Scientist: Which surface of nephrin does this 90-residue minibinder cover?

The target sequence is: MALRIPIQAPLLLMGLLTTGLAQLPIAASVSRGFWALPENTTVVEGAAVELQCGVSAPGSTVQWAKDGLLLGPDPRIPSFPRYHLEGDPTRGEFHLHIEACDLSDDAEYECQVGRSETGPELVSPRVLLSVLGMSERPP

The starting binder is: MTLAERHAQRKRILALIKKLKEALAEFHEKRFGENPDPLSESDYEEIREFAKRKFEELLDENPEFKDSEQARAFYELALQNFIQAVKESQ

Co-folded model of the target and the binder:
Amino acid sequence: MALRIPIQAPLLLMGLLTTGLAQLPIAASVSRGFWALPENTTVVEGAAVELQCGVSAPGSTVQWAKDGLLLGPDPRIPSFPRYHLEGDPTRGEFHLHIEACDLSDDAEYECQVGRSETGPELVSPRVLLSVLGMSERPP
Amino acid sequence: MTLAERHAQRKRILALIKKLKEALAEFHEKRFGENPDPLSESDYEEIREFAKRKFEELLDENPEFKDSEQARAFYELALQNFIQAVKESQ
């Protein structure tokens, strides 16, 4: 019945550390399973961008999703020639690099870690990449 | 197009793709739900043909997207994701 798109992935990674706490070092507040997370980003059309995904304990496949659609595990992302994964996967680096951003790259993105014998599925927060065209640039 | 208009257009395309994904799930369950065996290549071709027909139907109902490269890219990715999910469920 259900599609294999990870709809119910728990978003418990950051929430447990923010309730009732005064202030923690950024390293101590990083979600278990991720040492780097993507953030909302705005770029001007034509610029390159890199969305961070650092995985602490590599297990199974790491993939990015664009608007809830998986881009696939291949670091070259053949369906999207301007996209590729950047970094050393043995160090847990699966950053999404987008060359020459255009308006079609304006979307929500998240990094997903597939289930493995050592751990459950992990999903980063969804973040927005905003791409500004010529008429939308600050002066 | 303004940023707000582009976001609204993207939202409409995603709604169309959601209908496609729901139709694919319904088709798969109806056609193959009682089948204990892994699907054959011709079965996957049936899925692809259904998805193509359904997507064309959705485009006819939403003609502003008939020439949308974005809508087609989302369709192709959604179909790829669906087929991979079916293979992994085998």

Colleague: It covers a patch of strands, loops and short helical stretches, with acidic side chains beside exposed hydrophobic ones. All the structures and binding effects here are computed, not measured. Each step is compared with the reference, the best design so far.

Scientist: What happens with R to Q at position 6 and A to I at position 25, both in the binder's first helix?

Colleague: R6 lies against target L103, hydrogen-bonds to the V131 backbone and forms a salt bridge with E136. Binder A25 has no steady contact. The variant is predicted to bind far more weakly, with no reliable pose. Losing the charge may be responsible, but the replacements aren't separated.

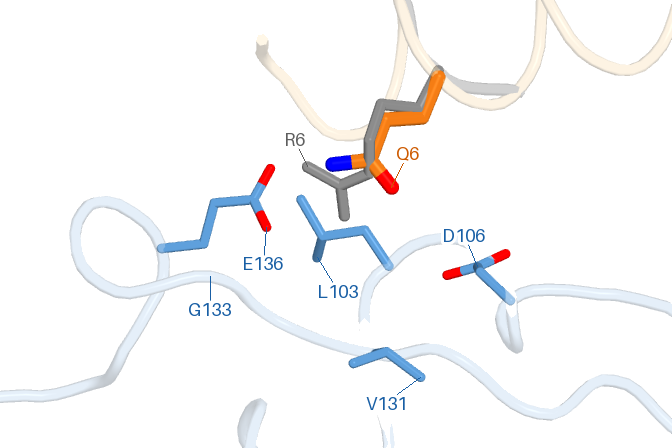
R to Q at position 6, overlaid on the reference pose near target L103, V131 and E136, with the old side chain gray, the new orange and target residues blue. These views use one predicted model apiece and draw its polar contacts as dashes; the text follows the consensus of the predictions, so the two can differ.

Scientist: And R to H at position 6, with L to F at position 77?

Colleague: Alongside that arginine, this changes a third-helix leucine nestled against target L69, L70, L71 and F80. Predicted binding is much weaker, and the placement is uncertain. Histidine may fall short of target E136, or phenylalanine may crowd the hydrophobic patch.

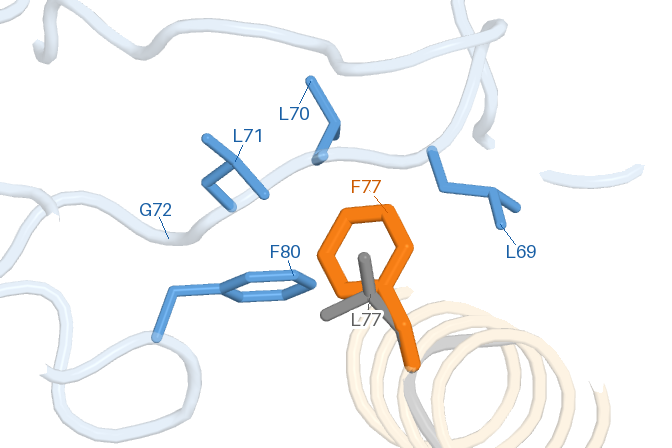
L to F at position 77, overlaid on the reference pose near target L69, L70, L71 and F80.

Scientist: What about A to I at position 78 and N to W at position 81?

Colleague: A78 grazes target L69, while N81 rests on target L70 and hydrogen-bonds to its backbone. This pair is predicted to bind more weakly. The binder docks differently, with both new side chains on target L132, E136 and P138, so the added hydrophobic bulk may favor another patch.

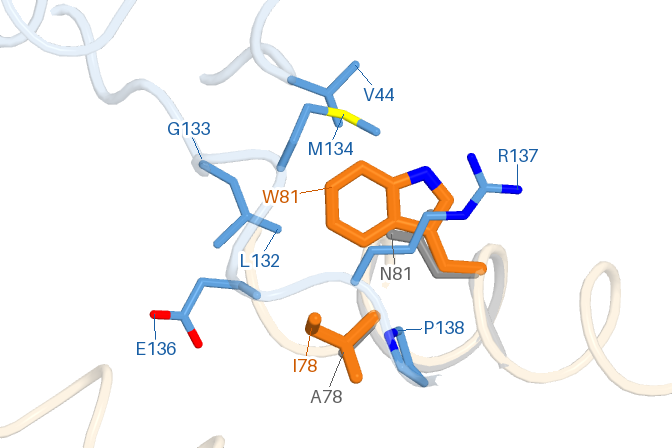
A to I at position 78 and N to W at position 81, with the reference superimposed, near target V44, L132, E136 and P138.

Scientist: How about R to V at position 6 with A to T at position 85?

Colleague: Binder A85 has no regular partner, unlike R6 with its salt bridge. The design is expected to bind far more weakly and has no dependable pose. Valine probably lacks the necessary reach and charge, though threonine could contribute.

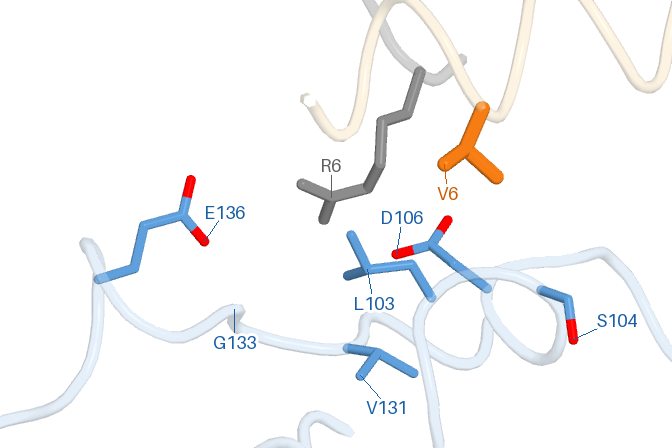
R to V at position 6, near target L103, V131 and E136.

Scientist: And R to M at position 6 with A to F at position 78?

Colleague: The originals touch target L103, V131 and E136, and the edge of L69, respectively. Modelled binding is again far weaker, with the docking unresolved. Methionine offers length without arginine's polar tip, and the added ring may also fit poorly.

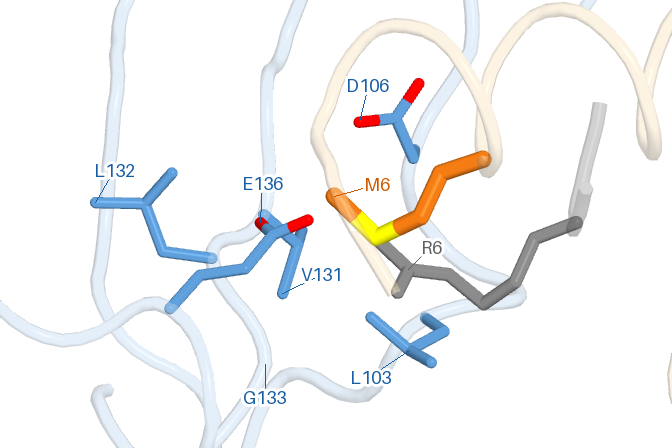
R to M at position 6, near target L103, V131 and E136.

Scientist: What about R to K at position 6 with A to W at position 78?

Colleague: The same contacts are at stake. It is predicted to bind much more weakly, without a clear pose. Lysine keeps the charge, so either arginine's broader hydrogen-bonding group matters or tryptophan is too large, possibly both.

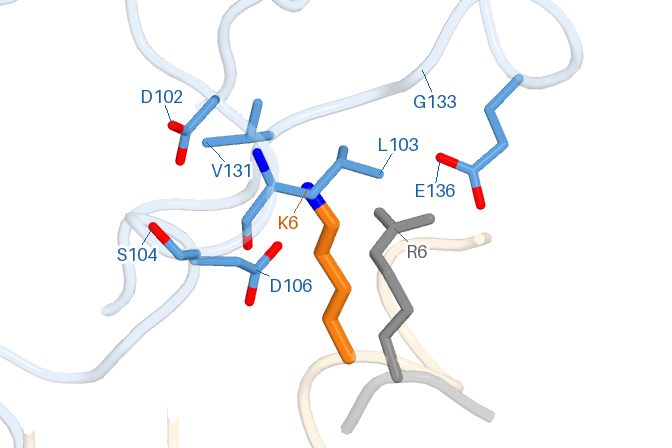
R to K at position 6, overlaid on the reference pose near target L103, V131 and E136.

Scientist: What comes of L to Q at position 3 and A to G at position 51?

Colleague: L3 hydrogen-bonds through its backbone to target E136, and A51, in the binder's second helix, makes no lasting contact. This variant is predicted to bind more tightly and becomes the reference. Q3 keeps the backbone bond and adds a hydrogen bond to target D106. An amide plausibly suits that acidic neighborhood, though an indirect effect of glycine can't be excluded.

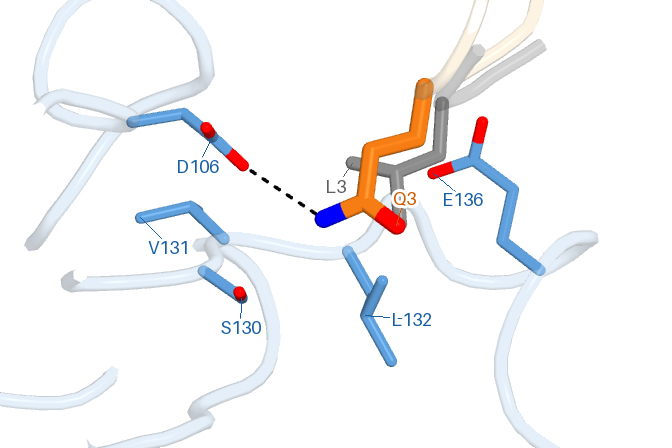
L to Q at position 3, near target D106 and E136.

Scientist: And L to R at position 14 with F to N at position 74?

Colleague: L14 leans on target D67, and F74 on target L69. The pair is computed to bind far more weakly. R14 forms salt bridges with target D67 and E108, and N74 still meets L69. Binder R10 gains a salt bridge to target D106, but binder Q3 and H7 lose their hydrogen bonds to it. The new charge pairs may come at that network's expense.

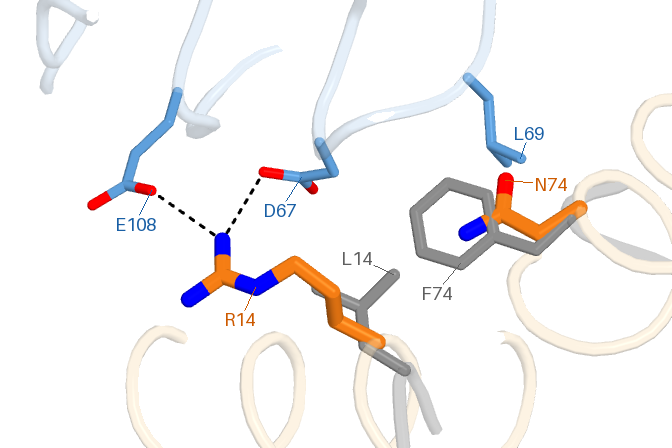
L to R at position 14 and F to N at position 74, near target D67, L69 and E108.

Scientist: What does R to P at position 6 do alone?

Colleague: It removes the side chain spanning target L103, V131 and E136. The binder is predicted to bind far more weakly and can't be placed reliably. This isolates position 6, although proline may distort the helix as well as erase contacts.

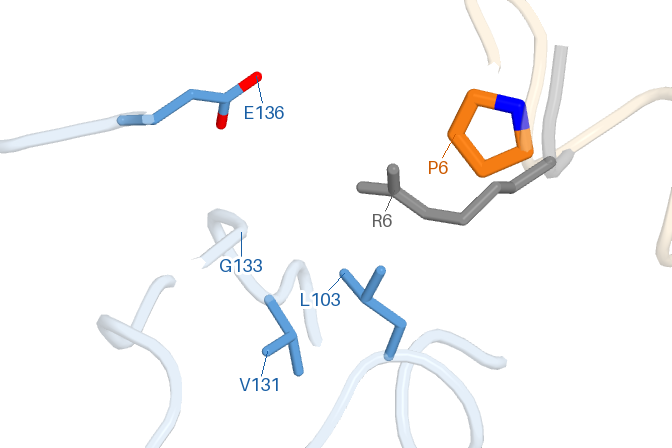
R to P at position 6, near target L103, V131 and E136.

Scientist: How about R to E at position 10 with N to K at position 81?

Colleague: R10 contacts target A107, pairs with D67 and hydrogen-bonds to the D106 backbone, while binder N81 holds target L70. Predicted binding is far weaker, with no trustworthy pose. Glutamate would probably repel that acidic patch, though losing the asparagine may matter too.

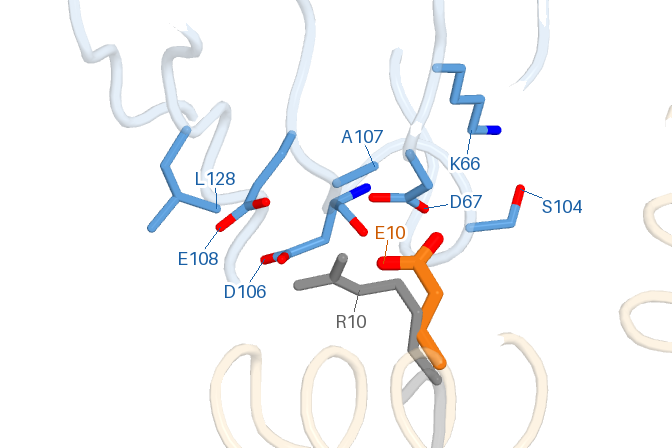
R to E at position 10, overlaid on the reference pose near target D67, D106 and A107.

Scientist: And F to M at position 74 with Q to S at position 80?

Colleague: F74 sits on target L69, and Q80 only brushes target S79. The design is predicted to bind more tightly, so both replacements join the reference. M74 still touches L69, and binder S80 has no steady partner. The contacts don't explain the gain.

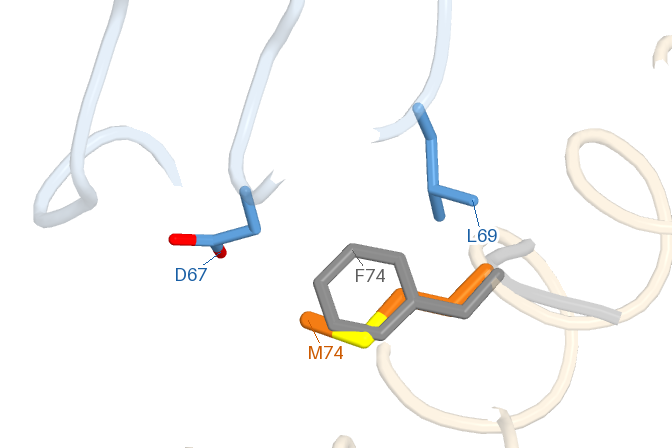
F to M at position 74, near target D67 and L69.

Scientist: What about I to Q at position 17 with A to K at position 78?

Colleague: Both originals skim target L69. This variant is expected to bind much more weakly, and its orientation is uncertain. Polar groups may be unwelcome beside that leucine, but neither replacement can be singled out.

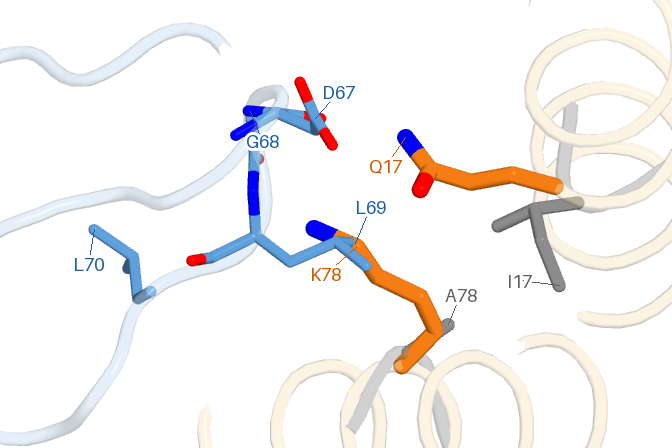
I to Q at position 17 and A to K at position 78, overlaid on the reference pose near target D67, L69 and L70.

Scientist: And A to R at position 78 by itself?

Colleague: The alanine has only that glancing contact with target L69. Modelled binding is far weaker, with no settled pose. A long, charged side chain seems to fit badly here, so even a marginal contact can mark a sensitive position.

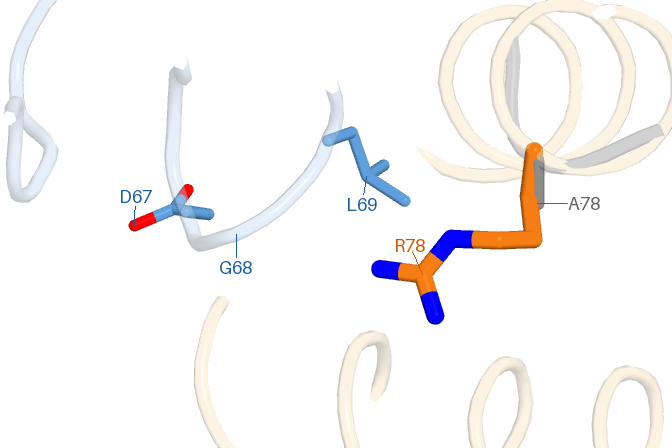
A to R at position 78, overlaid on the reference pose near target D67, G68 and L69.

Scientist: What about L to R at position 14 alone?

Colleague: The leucine rests against target D67. The variant is predicted to bind far more weakly. Arginine makes a salt bridge with D67, but binder H7 again loses its hydrogen bond to target D106. That disturbance may outweigh the new charge pair.

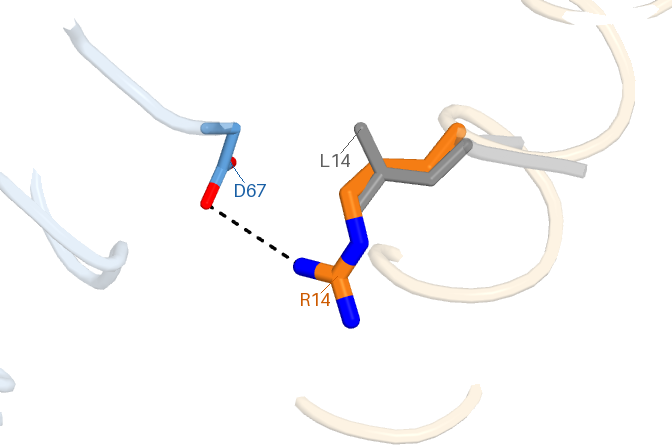
L to R at position 14, beside target D67.

Scientist: And M to Y at position 74?

Colleague: Methionine touches only target L69. With tyrosine the design is predicted to bind more tightly, making it the reference. Y74 keeps that contact, extends to target K66 and D67, and hydrogen-bonds to D67. Its ring and hydroxyl probably suit this boundary between hydrophobic and charged surface.

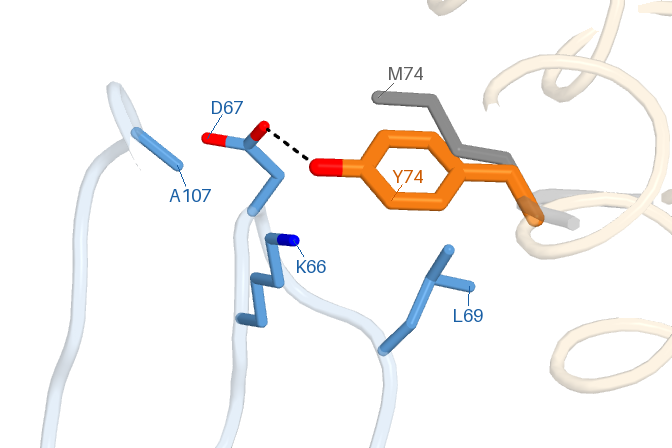
M to Y at position 74, near target K66, D67 and L69.

Scientist: How about A to L at position 73 with A to M at position 78?

Colleague: These alanines lightly touch target F80 and L69, respectively. Predicted binding is about the same, so the reference stays. Binder L73 grazes target S79, M78 settles against target L69, and binder L77 picks up target L70 and L71. Flexible, uncharged methionine appears tolerated, but the extra packing brings no clear benefit.

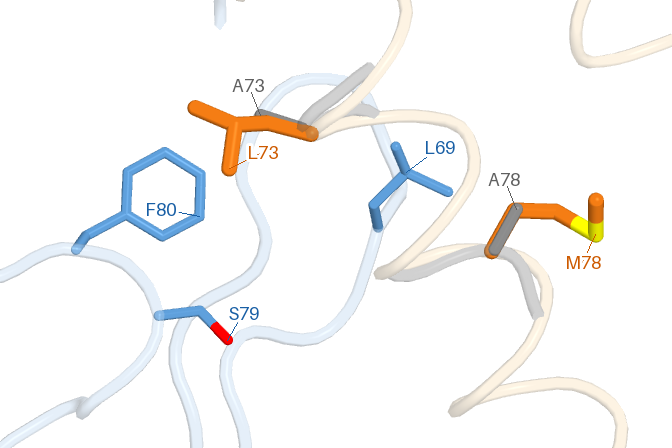
A to L at position 73 and A to M at position 78, near target L69, S79 and F80.

Scientist: And T to A at position 2 with Q to R at position 70?

Colleague: T2 just reaches target E136, and Q70 target S104. Computed binding is essentially unchanged, and neither is kept. R70 forms a salt bridge with target D67 and hydrogen bonds to the S104 and D106 backbones. However, it approaches the target's positive K66, and binder R10 loses its D67 packing and D106 backbone bond. Gains and losses may cancel.

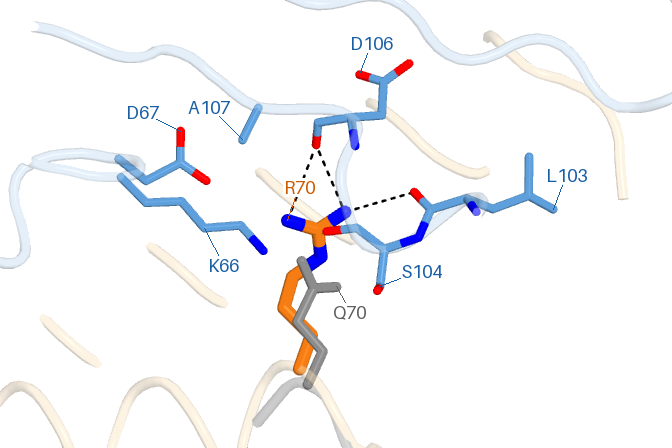
Q to R at position 70, near target K66, D67, S104 and D106.

Scientist: What does Y to L at position 74 do?

Colleague: Tyrosine covers target K66, D67 and L69. The leucine version is predicted to bind much more weakly. Only the L69 contact survives, suggesting that tyrosine's wider coverage and hydrogen bond matter.

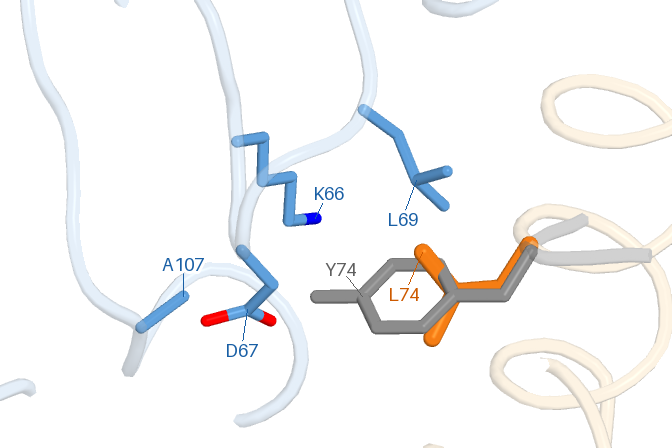
Y to L at position 74, near target K66, D67 and L69.

Scientist: And Y to K at position 74 with A to V at position 85?

Colleague: This replaces the same tyrosine and an alanine without steady contacts. Expected binding is far weaker. K74 touches target L69 and forms a salt bridge with D67, but misses K66, and binder R10 loses its bond to the target D106 backbone. V85 finds no partner. Charge seems a poor substitute for the ring and hydroxyl, although lysine's effect isn't isolated.

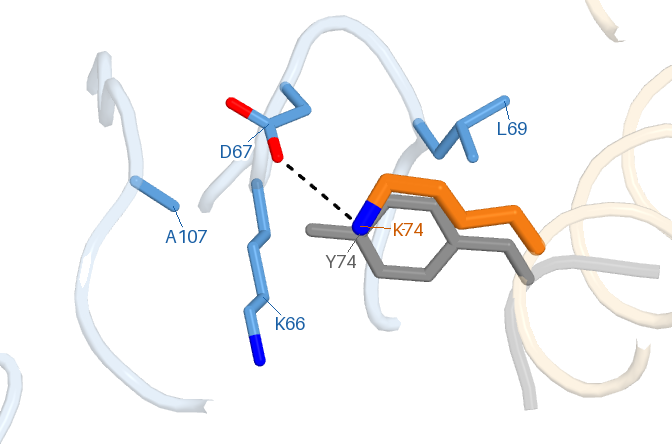
Y to K at position 74, near target K66, D67 and L69.

Scientist: Which design comes out best overall?

Colleague: The one carrying Q3, G51, Y74 and S80. It is predicted to bind far more tightly than the start, with a confidently modelled interface.

Its sequence is: MTQAERHAQRKRILALIKKLKEALAEFHEKRFGENPDPLSESDYEEIREFGKRKFEELLDENPEFKDSEQARAYYELALSNFIQAVKESQ

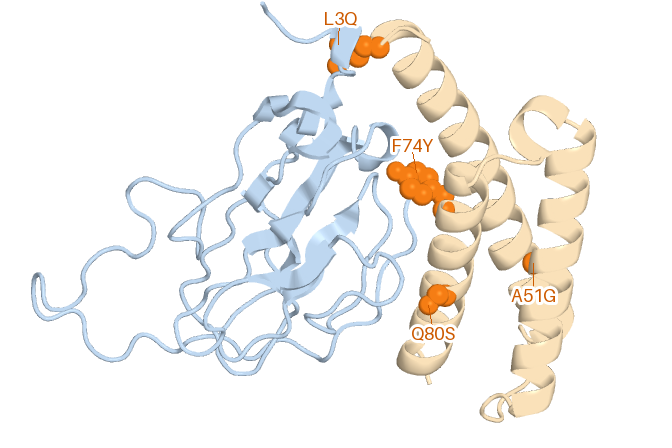
The final complex, with nephrin pale blue, the binder pale orange and side chains that differ from the start as orange spheres.

Scientist: So what does this target want from a binder?

Colleague: On the first helix, the predictions favor arginine at position 6 for target L103 and E136, arginine at 10 for target D67 and the D106 backbone, histidine at 7 for D106, and leucine at 14 against D67. Glutamine suits position 3, though it arrives with another replacement and only its backbone bond to target E136 persists in the final model.

On the third helix, they favor tyrosine at 74, spanning target K66, D67 and L69. They also retain leucine at 77 on target L69 and F80, and asparagine at 81 for the target L70 backbone. Support for positions 7, 10, 77 and 81 is less direct, since none is changed alone.

The predictions argue against giving up either arginine, putting long positive side chains at 14 or 78, or adding salt bridges that displace existing hydrogen bonds.